# Mutating a minibinder against a putative pterin-4-alpha-carbinolamine dehydratase

The target is a putative pterin-4-alpha-carbinolamine dehydratase from Candidatus Sysuiplasma superficiale, possibly one domain of the full protein.

Target sequence: MNVPTWELRYLQQNRKLDENEIAQKLASLDGWRIQDGKLSRSFKFAGFEEAIAFIVRIALEIEKIDHHPEMVNEYSTVTFRLTTHKIRNPDGTVSSGISLLDFELASRIDAHFRNYTSG

Starting minibinder, 76 residues: MEAAFIAAAARLGFTPRRGRRVFRFLERALGLGSLDRERRERQVSRFVRPLIRMAQEEALESFSGVVDLRRARRRR

The site follows a target helix from Phe48 to Lys64 and extends onto a neighbouring loop and strand, from His68 to Asn73. All structures and binding effects here are computed, and none is measured. Each candidate mutates the reference, the best design so far, and is compared with it.

## F47D and L51R

Problem: What happens when F47D and L51R put charges into binder helix 3?

Solution: Computed binding goes down sharply. In the reference, Leu51 rests on target Val56, while Phe47 grazes Ile52 and Val56. The candidate has no reliable placement. Charges probably suit this nonpolar patch poorly, though neither mutation is tested alone.

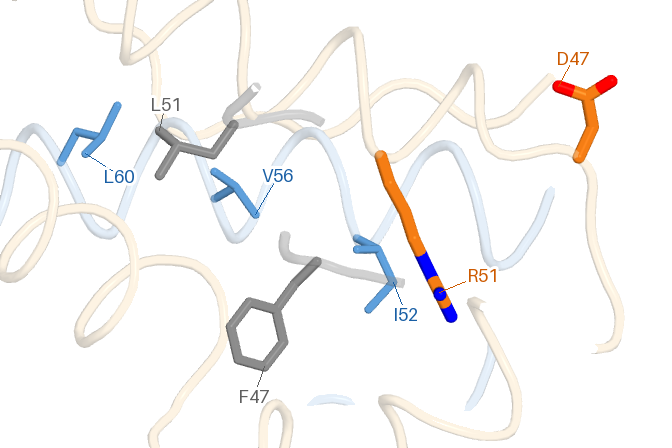
F47D and L51R laid onto the earlier pose near target Ile52, Val56 and Leu60, with old side chains gray, new ones orange and target residues blue. Each close-up shows one of several predicted models, with close polar atoms joined by dashes; a bond that most other predictions lack is treated as absent in the text.

## R18Y

Problem: How does R18Y, in binder helix 2, fare?

Solution: It underperforms badly in silico. Arg18 forms a salt bridge with target Glu63 and hydrogen-bonds to its backbone. Neutral tyrosine cannot supply that charge pairing, which may be why no dependable pose emerges.

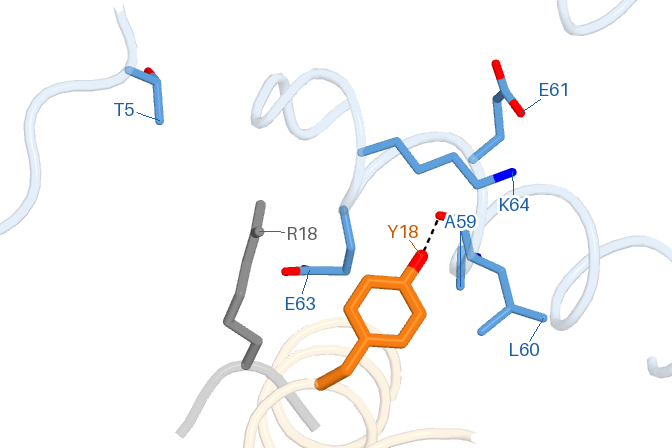
R18Y near target Leu60, Glu63 and Lys64.

## F14W

Problem: What does F14W do in a binder loop?

Solution: It is expected to reduce affinity greatly. Phe14 lies against target Leu60, Glu63 and Lys64, whereas tryptophan leaves the docking uncertain. The spot may demand phenylalanine's particular shape and wholly nonpolar ring.

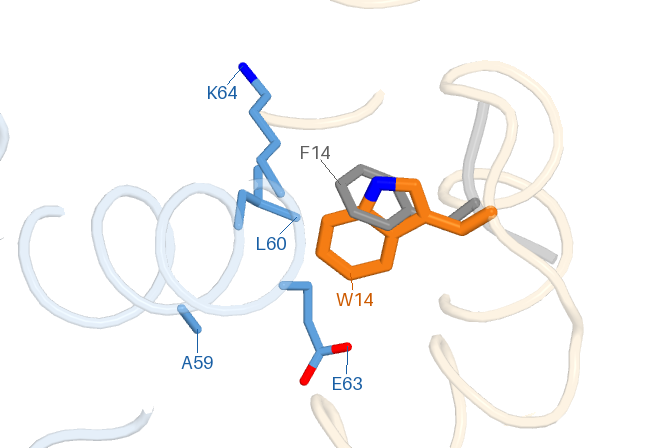
F14W beside target Leu60, Glu63 and Lys64.

## R21Y and Q43W

Problem: What follows from adding aromatics to binder helices 2 and 3 with R21Y and Q43W?

Solution: Computed binding falls steeply. Arg21 makes salt bridges with target Glu63 and Asp66, and Gln43 only brushes Phe48. The candidate cannot be placed with confidence. Lost charge pairing is a plausible cause, but the bulky tryptophan may contribute.

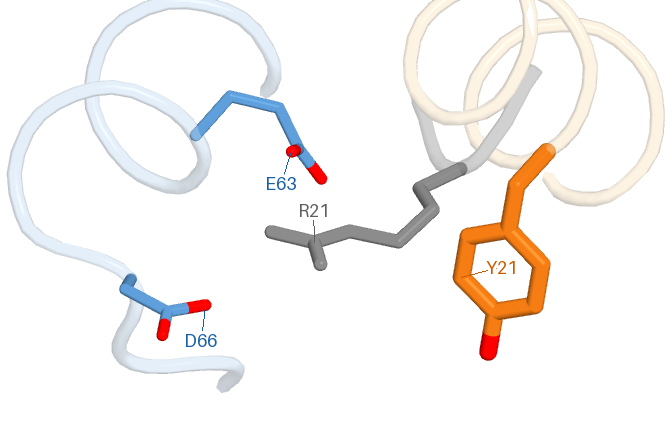
R21Y near target Glu63 and Asp66.

## R21H

Problem: How does R21H compare on its own?

Solution: It underperforms in silico, again without a trustworthy pose. Histidine is shorter than arginine and mostly neutral. Both replacements of binder Arg21 suggest that target Glu63 and Asp66 favor a long, positive side chain.

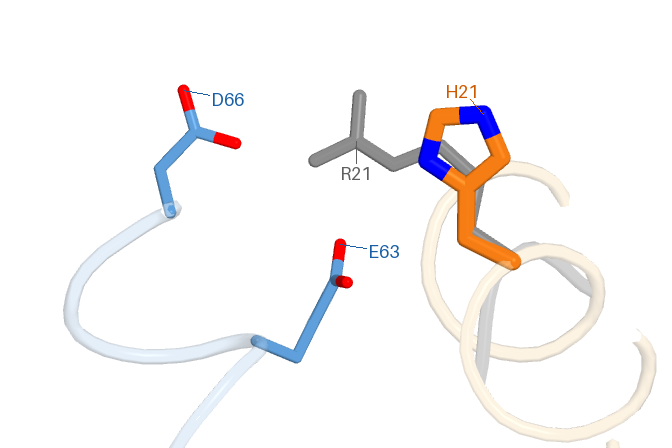
R21H near target Glu63 and Asp66.

## A29N and L35M

Problem: What comes of A29N in binder helix 2 with L35M in a loop?

Solution: The pair is expected to enhance affinity and becomes the reference. Asn29 touches target Met71, as alanine does, and neither residue at binder position 35 makes steady contact. The pose shifts, bringing binder Leu30 against target Ile55 and binder Phe47 firmly against Ile52 and Val56. This added nonpolar contact may explain the gain, which cannot be assigned to either mutation.

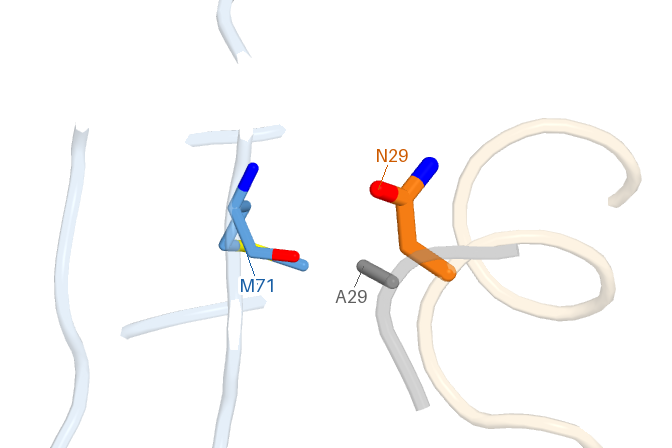
A29N beside target Met71.

## V22P and N29H

Problem: How does binder helix 2 respond to V22P and N29H?

Solution: Computed binding drops heavily. Val22 sits against target Ala59, Leu60 and Glu63, and Asn29 against Met71, but the candidate finds no convincing pose. Proline lacks a backbone hydrogen-bond donor and could distort the helix; histidine's share is unknown.

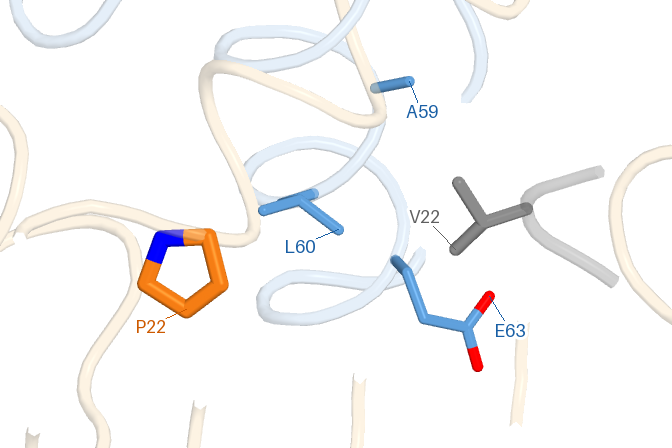
V22P laid onto the earlier pose near target Ala59, Leu60 and Glu63.

## F25L

Problem: What is the effect of F25L in binder helix 2?

Solution: A large reduction in affinity is expected. Phe25 spans target Ala59, Ile62 and Met71; with leucine, the binder's position becomes unclear. Hydrophobicity alone seems insufficient, perhaps because a broad, flat ring fills this space better.

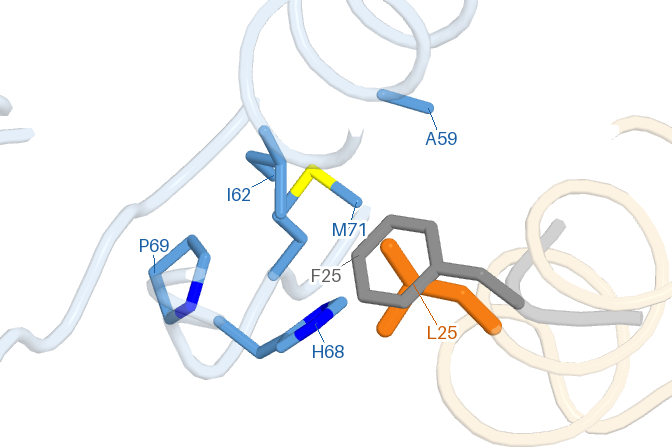
F25L among target Ala59, Ile62, Pro69 and Met71.

## L26M and Q43S

Problem: Where do L26M and Q43S, in binder helices 2 and 3, leave the design?

Solution: It underperforms by a wide margin in silico. Leu26 nestles against target Ile55, Val56 and Ala59, and Gln43 now meets Phe48. No reliable complex emerges for the candidate. Flexible methionine may fit less snugly, or serine may be too short.

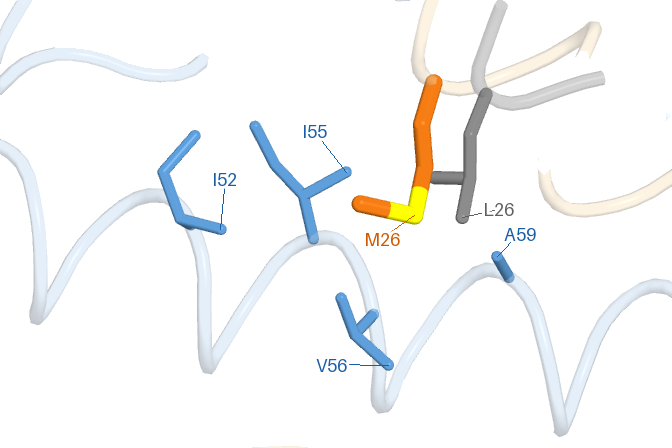
L26M near target Ile55, Val56 and Ala59.

## R49H

Problem: Does R49H, in binder helix 3, change anything?

Solution: Computed binding stays about level, and the reference is unchanged. Neither arginine nor histidine contacts the target steadily here, which probably explains the tolerance.

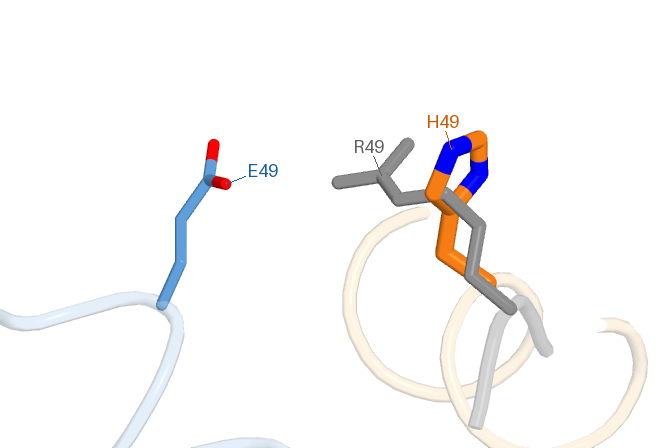
Binder mutation R49H with target Glu49.

## F14H and R49Y

Problem: What results from combining F14H and R49Y?

Solution: The pair is expected to reduce affinity severely, and its docking is unresolved. Binder Arg49 has no steady partner, so suspicion falls on replacing Phe14, which covers target Leu60, Glu63 and Lys64, with a smaller, polar ring. That mutation is not isolated, however.

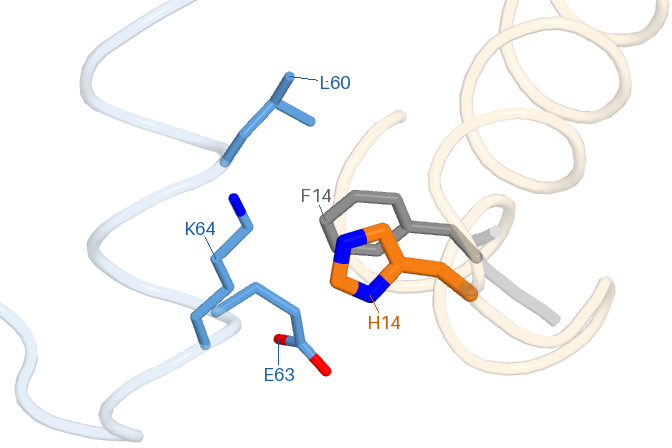
F14H laid onto the earlier pose beside target Leu60, Glu63 and Lys64.

## E41D and M54F

Problem: How do E41D and M54F perform in binder helix 3?

Solution: Computed binding goes up, and both mutations carry forward. Met54 touches target Arg57 and Leu60, while Phe54 meets Ala53, Val56 and Arg57. Binder position 41 makes no steady contact either way.

Elsewhere, binder Phe25 gains target Pro69, Leu30 gains Met71, and Asn29 hydrogen-bonds to the Met71 backbone, although Leu26 loses Val56. The new ring plausibly seats the binder better, but E41D may also matter.

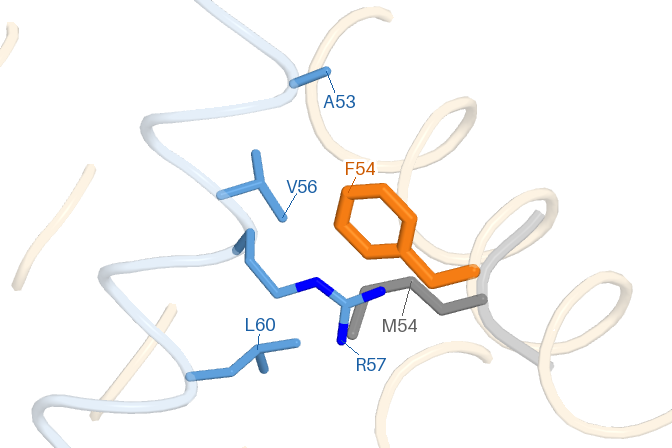
M54F near target Ala53, Val56, Arg57 and Leu60.

## F14Y and R18L

Problem: What happens with F14Y and R18L together?

Solution: The candidate strongly underperforms in silico and lacks a credible pose. Tyrosine adds a hydroxyl to the ring lying by target Leu60, Glu63 and Lys64, while leucine cannot reproduce Arg18's salt bridge or hydrogen bond to Glu63. Either could be responsible.

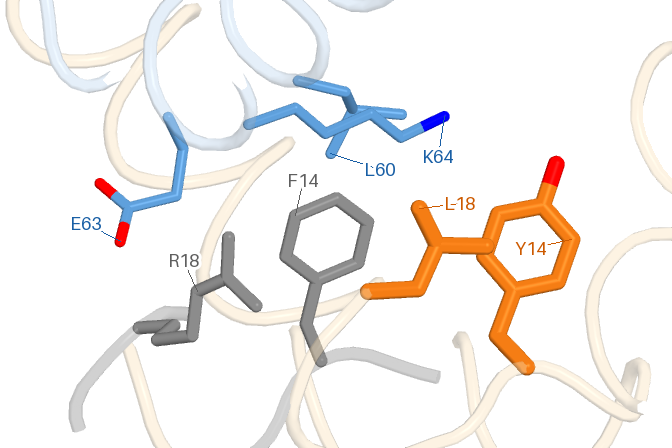
F14Y and R18L laid onto the earlier pose near target Leu60, Glu63 and Lys64.

## R53E

Problem: What does the charge reversal R53E do in binder helix 3?

Solution: Computed binding goes down a long way. Binder Arg53 only skims target Ala53; glutamate has no steady contact, and binder Phe54 also loses Ala53. These small changes do not explain so large a drop, though altered electrostatics might.

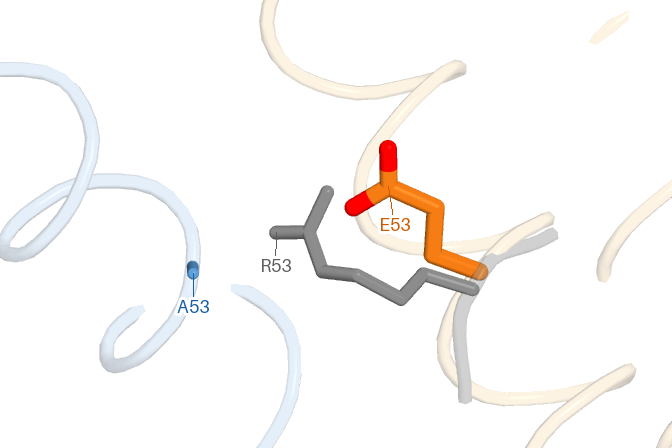
Binder mutation R53E near target Ala53.

## P50I

Problem: How does P50I fare within binder helix 3?

Solution: It outperforms the reference in silico and replaces it. Pro50 touches target Ala53, whereas isoleucine also reaches Ile52 and Val56. Binder Leu26 regains target Val56, and binder Arg46 gains Ile52 and a salt bridge with Glu49, while binder Phe54 loses Ala53. Isoleucine probably covers the nonpolar patch more fully, and removing proline may steady the helix.

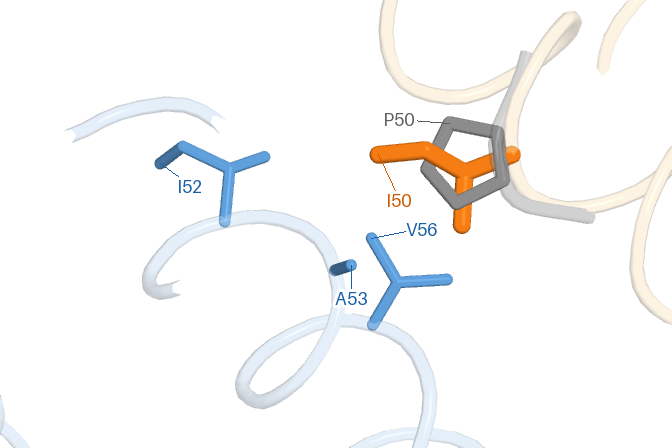
P50I against target Ile52, Ala53 and Val56.

## F25Y and L30F

Problem: What follows from enlarging side chains in binder helix 2 with F25Y and L30F?

Solution: The pair is expected to reduce affinity, so the reference stands. Tyr25 keeps target Ala59 and Ile62 and hydrogen-bonds to the Pro69 backbone, but loses Met71. Phe30 keeps target Ile55 and trades Met71 and Asn73 for Ile52. Binder Leu26 loses target Val56. The lost packing seems to outweigh the new bond, though the mutations cannot be separated.

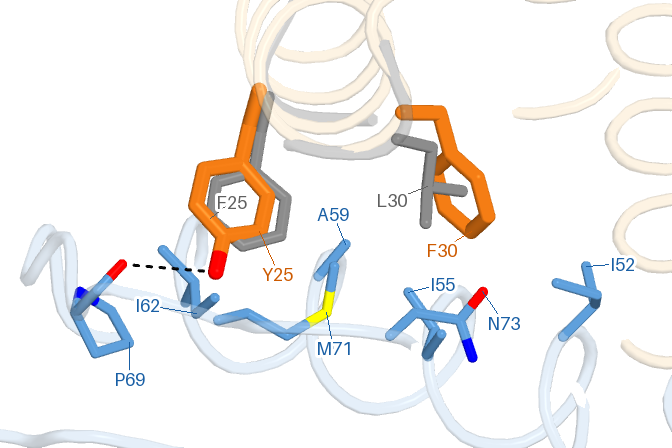
F25Y and L30F among target Ile52, Ile55, Ala59, Ile62, Pro69, Met71 and Asn73.

## What this target wants

The best design carries A29N, L35M, E41D, P50I and M54F. It far outperforms the start in silico, with a confidently predicted interface.

Final sequence: MEAAFIAAAARLGFTPRRGRRVFRFLERNLGLGSMDRERRDRQVSRFVRILIRFAQEEALESFSGVVDLRRARRRR

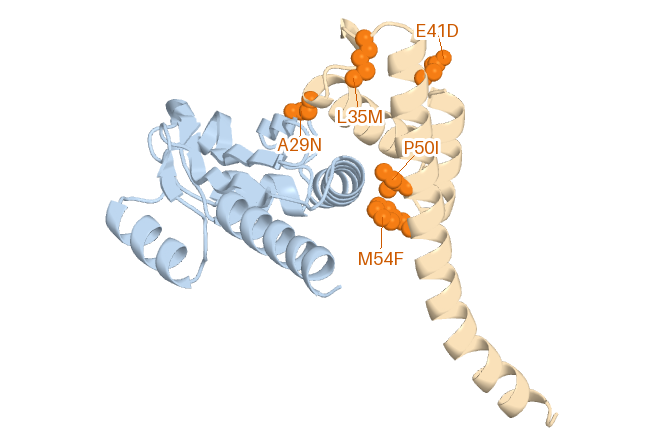
The final complex, with the target pale blue, the binder pale orange and side chains that differ from the start as orange spheres.

The predictions favor nonpolar coverage of the target helix around Ile52, Val56 and Leu60, supplied by binder Phe47, Ile50, Leu51 and Phe54. Of the improvements, only Ile50 is tested alone. Binder Val22, Leu26 and Leu30 extend this surface, while phenylalanines at 14 and 25 are favored over every replacement tried.

Around that core, the predictions favor long, positive side chains at binder positions 18 and 21, facing target Glu63. Binder Arg46 pairs with target Glu49, binder Glu57 with target Arg57, and binder Asn29 bonds to the target's Met71 backbone.

The computed results argue against removing Arg18 or Arg21, reshaping Phe14 or Phe25, or placing glutamate at binder position 53. More tentatively, since the evidence comes from paired mutations, they advise avoiding charges at binder positions 47 and 51 and proline at 22.